# Side-chain preferences of a nanobody against an HRDC domain

The nanobody covers a largely helical surface of an HRDC domain-containing protein from Pseudomonadota, where glutamates and a few basic residues lie among nonpolar side chains. All structures and effects described here are computed from modelled interfaces, not measured.

Target sequence: MLRAIAAAPPRRKSRLAPSSGGVHDDEDPLFLALRAWRRETATEKGVPAYVILHDVTLREIAARRPATLDELGEISGLGTKKLEAYGEAVLEVVAEG

Starting nanobody: EVQLVESGGGLVQPGGSLRLSCAASGFTVEDAFLSWVRQAPGKGLEWIGRILGELPPRYNPSLKSLVTISRDNSKNTLYLQMNSLRAEDTATYYCARASPYFPPSSRSPLSGLAYWGQGTTVTVSS

Numbering is sequential along each chain and follows no antibody scheme. Mutations are always in the binder, and the residues they contact belong to the target. Each variant is built on and compared with the current lead, initially the starting nanobody.

## 1. D31W+R58N

In CDR1, D31 rests on target A36 and forms a salt bridge with R39. In CDR2, R58 hydrogen-bonds to the A95 backbone and touches E96. The variant comes out behind in the prediction. No reliable pose emerges, but losing either polar contact could be responsible.

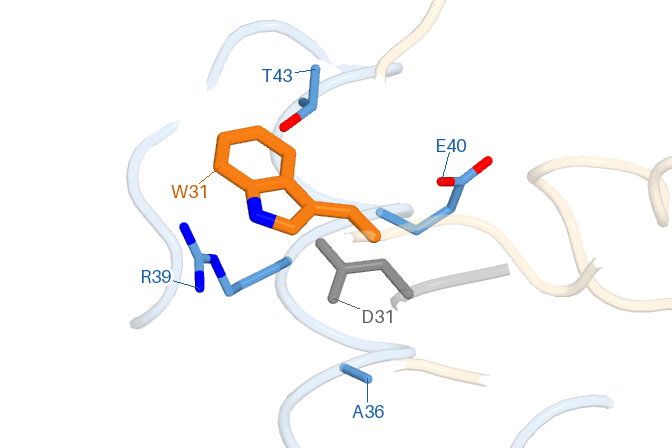
D31W near target A36, R39, E40 and T43, with the old side chain gray, the new one orange and target residues blue. These views use one predicted model apiece and draw its polar contacts as dashes; the text counts only contacts that most of the models share.

## 2. E54V+S99N

E54 in CDR2 only grazes target P29 and L32, while S99 in CDR3 has no stable partner. The pair is predicted to improve binding and becomes the current lead. V54 settles against P29 and L32, N99 remains unengaged, and binder Y101 gains target Y86. Valine plausibly suits this nonpolar patch better than a carboxylate does.

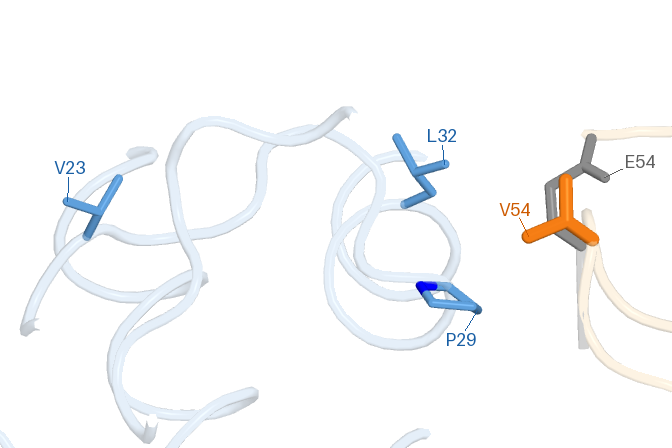
E54V beside target V23, P29 and L32.

## 3. F33W+G53A

F33 in CDR1 lies against target E96, and G53 in CDR2 makes no lasting contact. The modelled interaction gets much stronger, and both mutations are kept. W33 spans E92, V93 and E96, and binder A53 meets target A33, although binder S105 leaves E92. The larger ring and added methyl group may both fill empty space.

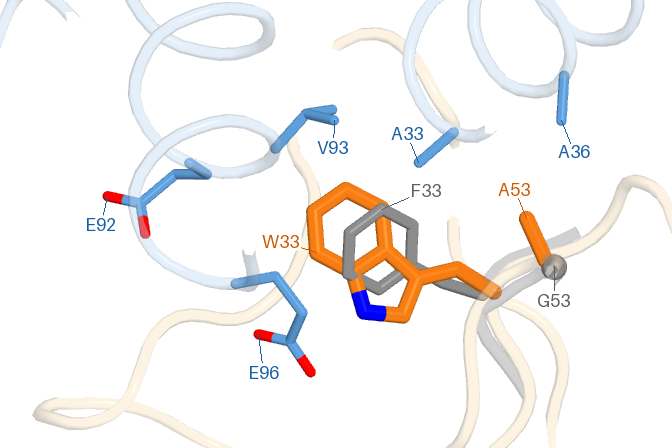
F33W+G53A with target A33, A36, E92, V93 and E96, the old binder laid onto the new pose.

## 4. L52A+P100A

L52 in CDR2 touches target V93. P100 in CDR3 nestles against E40, T41 and E44, its backbone hydrogen-bonded to W37. This combination is predicted to be very harmful. The pose shifts, A52 touches E96, and A100 keeps the W37 bond but loses T41 and E44. Either smaller side chain could loosen the fit.

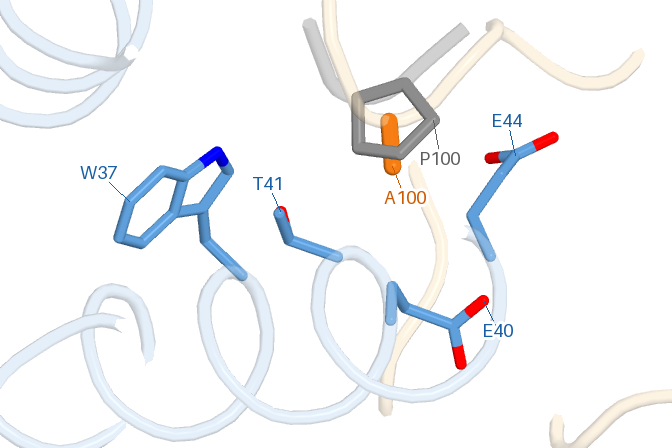
P100A among target W37, E40, T41 and E44.

## 5. D31E+R97Q

D31 pairs with target R39 close to the like-charged E40, while R97 in CDR3 bridges to E40 and E44. The mutations are predicted to be harmless but bring no gain, so the lead stays. In a shifted pose, E31 retains the R39 bridge and Q97 only brushes E40. The R97 bridges appear dispensable in this combination.

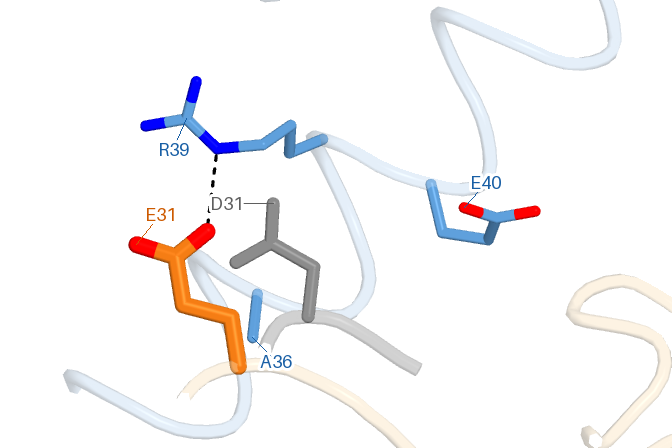
D31E beside target A36, R39 and E40.

## 6. F27R+Y101D

F27 in CDR1 scarcely reaches target E40, and Y101 in CDR3 lies on T41, E44 and Y86. The variant comes out ahead in the prediction and takes the lead. R27 forms salt bridges with E40 and E44, bonds to the E40 backbone and touches T43, while D101 pairs with K45. Either new charge match could contribute.

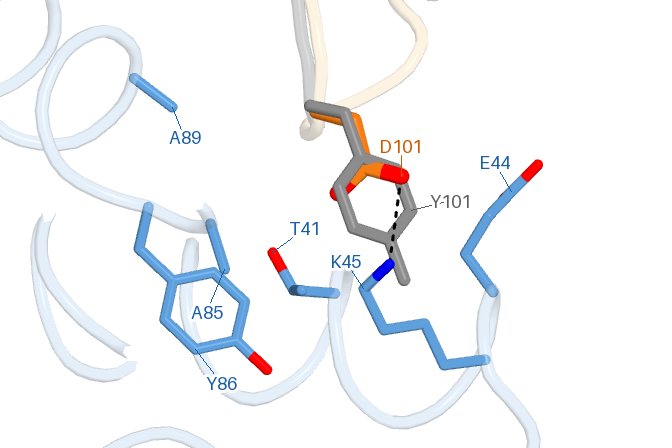
Y101D with target T41, E44, K45, A85, Y86 and A89.

## 7. P100A+D101P

P100 holds the backbone bond to target W37, and D101 the bridge to K45. Changing both is predicted to impair binding severely. P101 takes over the W37 bond and touches T41, A100 meets only E40, and the bridge disappears. Proline apparently cannot do the same job one position along.

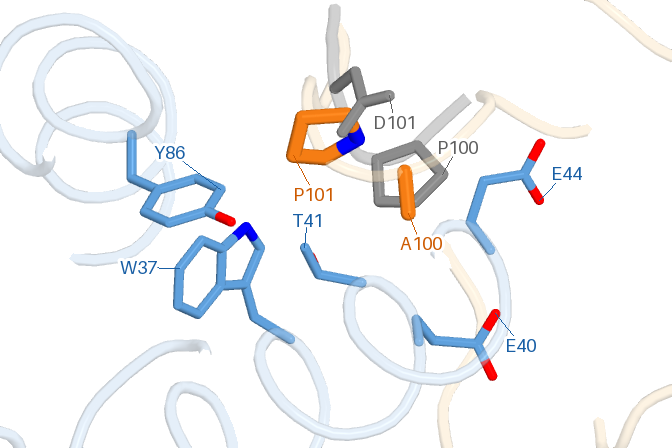
P100A+D101P with target W37, E40, T41, E44 and Y86, the old binder laid onto the new pose.

## 8. D31E+A53E

D31 contacts target A36, R39 and E40, and binder A53 sits against target A33. The variant falls far behind in the prediction, without a dependable pose. Since D31E is tolerated in variant 5, the likelier cause is a long, charged side chain crowding position 53.

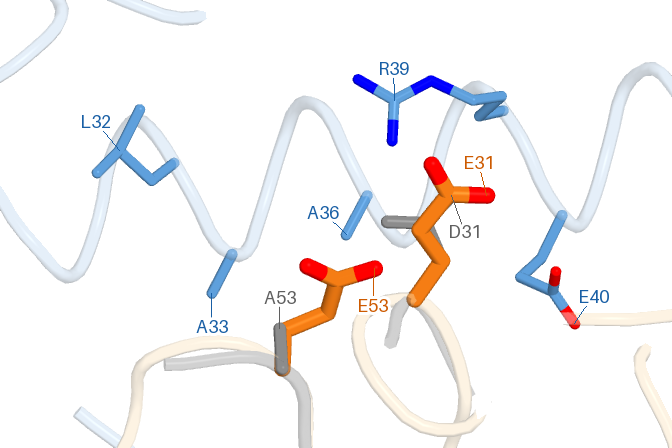
D31E+A53E laid onto the earlier design's pose, with target L32, A33, A36, R39 and E40.

## 9. D31N+A32T

D31 bridges to target R39, while its CDR1 neighbor A32 skims E40. The modelled interaction gets weaker. N31 still touches A36 and E40 but loses R39, and T32 adds no real contact. The charge at position 31 may be worth keeping despite the nearby E40.

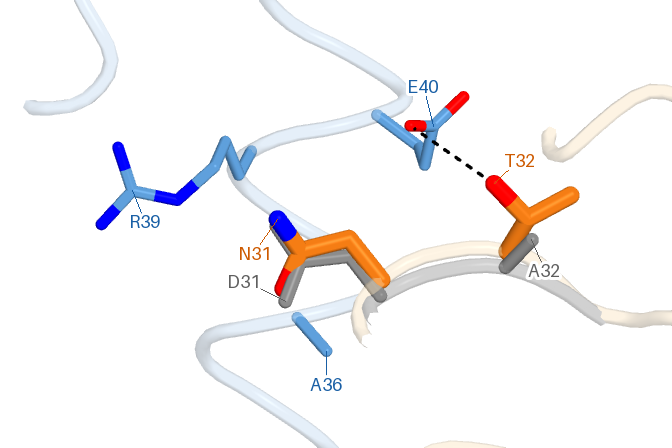
D31N+A32T near target A36, R39 and E40.

## 10. W33Y+L55I

W33 covers target E92, V93 and E96, and L55 in CDR2 lies across target P29, A33, E96 and G97. The pair is predicted to be very harmful. With no trustworthy pose, contacts cannot explain this, though a smaller ring or altered branching might spoil a close fit.

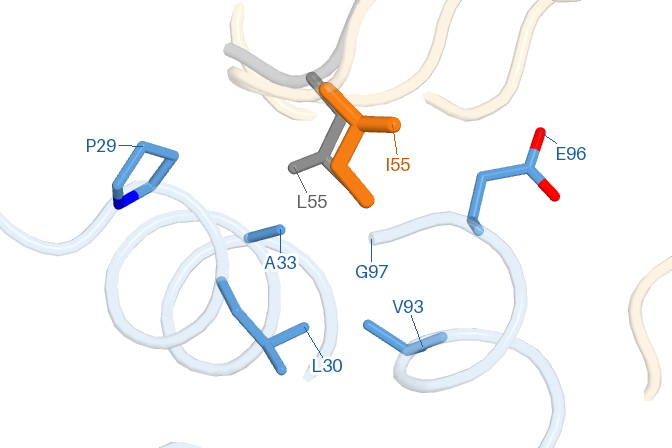
L55I laid onto the earlier design's pose, with target P29, L30, A33, V93, E96 and G97.

## 11. V54L+P100A

V54 rests on target P29 and L32, and P100 on E40, T41 and E44. The modelled interaction becomes much weaker. L54 merely grazes L32, and A100 trades its packing against E44 for a backbone hydrogen bond. As in both earlier P100A variants, binder Y115 loses its bond to E44, suggesting that proline organizes CDR3.

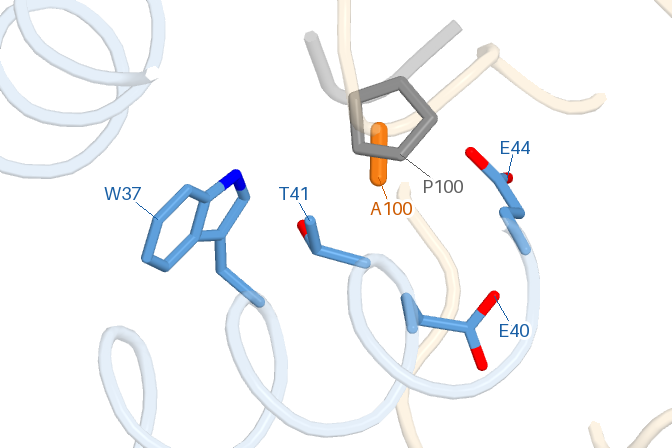
P100A against target W37, E40, T41 and E44.

## 12. W33K+D101W

W33 lies over target E92, V93 and E96, while D101 pairs with K45. Together the mutations are predicted to impair binding. K33 offers only a salt bridge to E96, whereas W101 spreads over T41, E44, K45 and Y86. Packing lost at position 33 may outweigh that gained at 101.

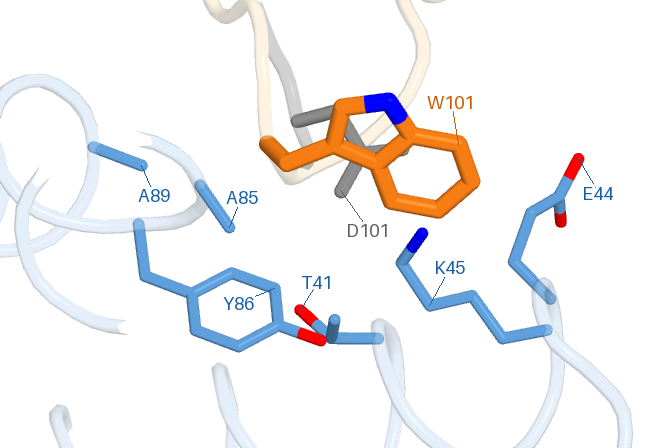
D101W with target T41, E44, K45, A85, Y86 and A89.

## 13. R27E+P100G

R27 and P100 both engage target E40 and E44, by charge and by packing respectively. In the prediction this variant ends up far behind, and its placement is uncertain. Repulsion between glutamates and a more flexible CDR3 are both plausible causes.

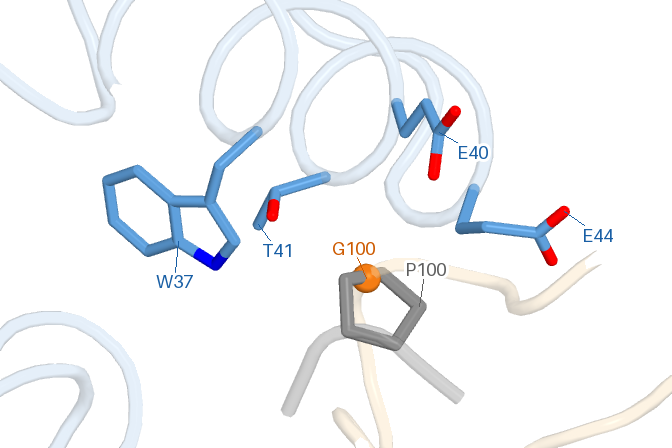
P100G among target W37, E40, T41 and E44.

## 14. R27F+L52G

R27 bridges to target E40 and E44, and L52 touches V93 and E96. The mutations are predicted to impair binding greatly. No pose is convincing, so lost salt bridges and a loosened CDR2 remain conjectures.

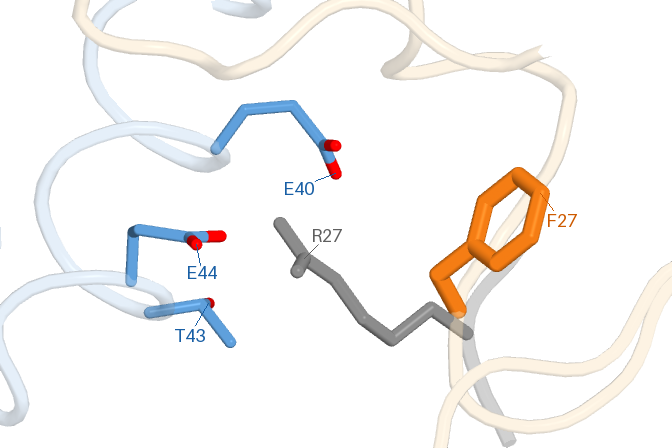
R27F laid onto the earlier design's pose, with target E40, T43 and E44.

## 15. L52A+D101L

L52 leans on target V93 and E96, and D101 bridges to K45. The pair is predicted to be helpful and is carried forward. A52 keeps E96, L101 lies against T41, K45 and Y86, and binder R58 gains a salt bridge with E96. Nonpolar packing may serve position 101 better than charge. The result also points to P100A as the main liability in variant 4.

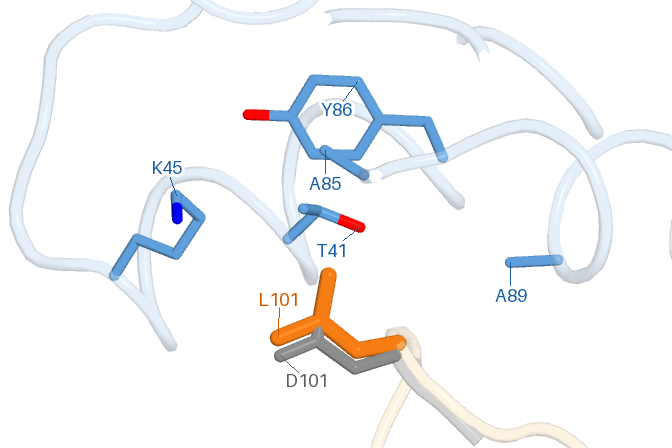
D101L with target T41, K45, A85, Y86 and A89.

## 16. R50Y+L55I

R50 in CDR2 forms a salt bridge with target E96, and L55 spans target P29, A33, E96 and G97. The modelled interaction weakens. Y50 substitutes a hydrogen bond for the bridge, and I55 retains only E96. Both L55I variants fare poorly, which hints that leucine's shape matters, although neither isolates it.

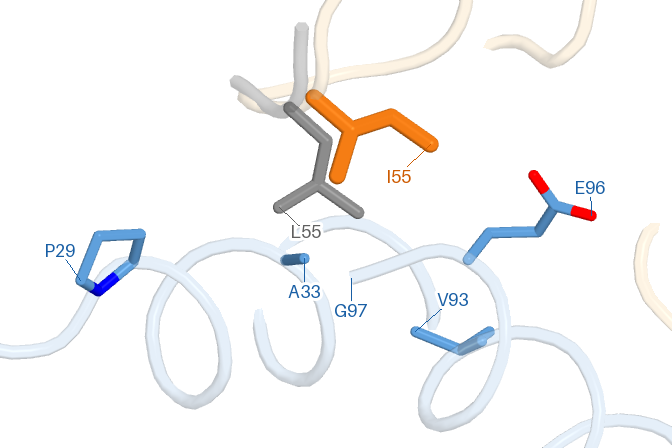
L55I near target P29, A33, V93, E96 and G97.

## 17. R27F+N99D

R27 engages target E40, T43 and E44, while N99 just reaches E44. Predicted binding is essentially unchanged, and the current lead stands. F27 only brushes E40, and D99 has no consistent partner. Unless N99D compensates in some unseen way, the R27 bridges contribute less than their appearance suggests.

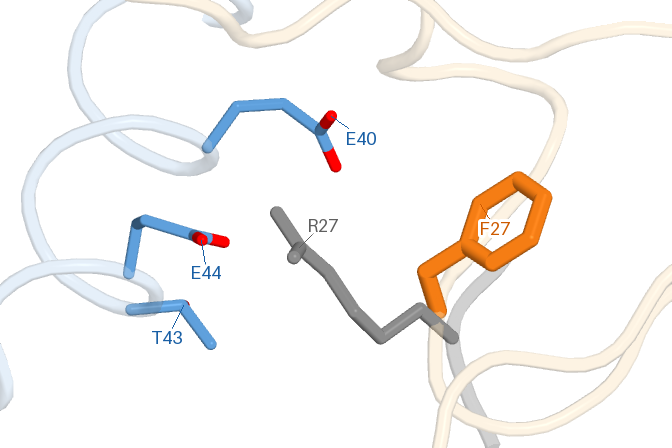
R27F beside target E40, T43 and E44.

## 18. R58I+P100H

R58 bonds to the backbone of target A95 and E96 and pairs with the E96 carboxylate. P100 sits on E40, T41 and E44. The variant comes out far behind in the prediction. I58 touches E96 without polar bonds, while H100 bonds to W37 and E44 but leaves T41. These contacts seemingly cannot replace arginine's anchoring or proline's rigidity.

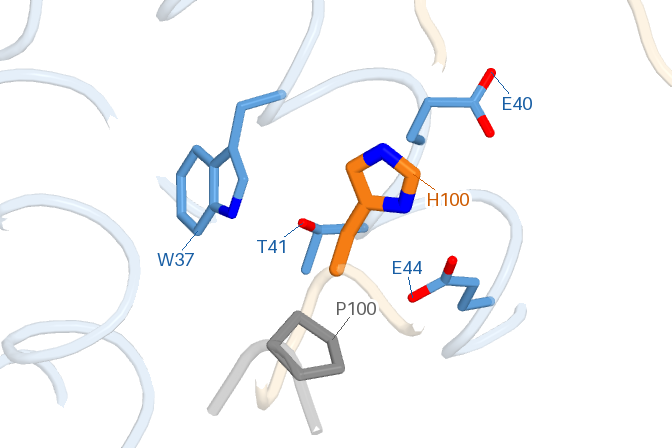
P100H among target W37, E40, T41 and E44.

## 19. A52R+L101E

A52 touches target E96, and L101 covers T41, K45 and Y86. The modelled interaction gets far weaker. R52 reaches V93 and E96 as binder W33 loses V93, and E101 bridges to K45 but gives up T41 and Y86. Crowding around W33 and reduced CDR3 packing may both contribute.

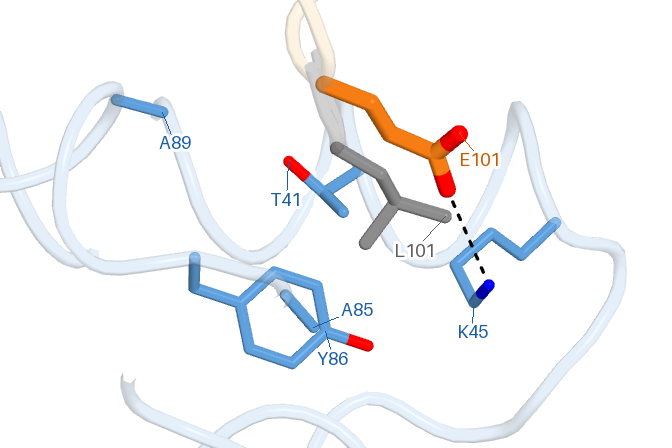
L101E with target T41, K45, A85, Y86 and A89.

## The resulting design and its interface

Variant 15 is the best overall and is predicted to bind far better than the start, from which it differs by F27R+F33W+L52A+G53A+E54V+S99N+Y101L.

Final nanobody: EVQLVESGGGLVQPGGSLRLSCAASGRTVEDAWLSWVRQAPGKGLEWIGRIAAVLPPRYNPSLKSLVTISRDNSKNTLYLQMNSLRAEDTATYYCARANPLFPPSSRSPLSGLAYWGQGTTVTVSS

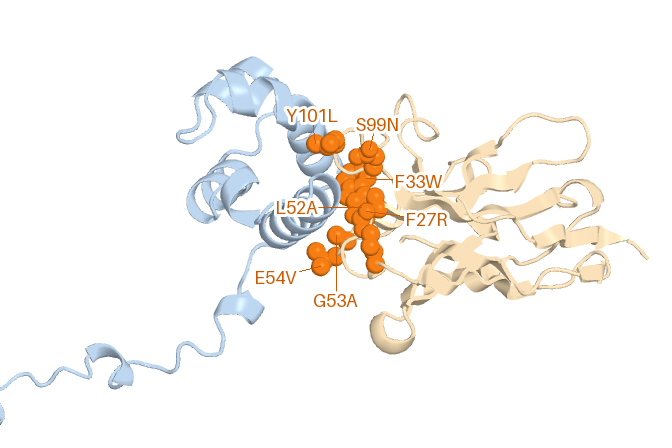
The final complex, with the target pale blue, the binder pale orange and side chains that differ from the start as orange spheres.

Because the mutations come in pairs, preferences at single positions are inferences. The predictions favor a binder with close nonpolar packing: tryptophan at 33 over target V93 and E96, valine at 54 and leucine at 55 around target P29, and leucine at 101 against target T41, K45 and Y86. Proline at 100 has the most consistent support, since every variant lacking it falls far behind.

Around this core, the predictions favor an acidic residue at binder position 31 for target R39, and arginines at 50 and 58 for target E96. Arginines at 27 and 97 complement target E40 but appear replaceable. Alanine suits binder positions 52 and 53. The changes to avoid, on this computed evidence, are replacing binder P100 or W33, or introducing glycine or arginine at 52, glutamate at 53 or isoleucine at 55. A new salt bridge is no assurance of better predicted binding, particularly when it costs packing.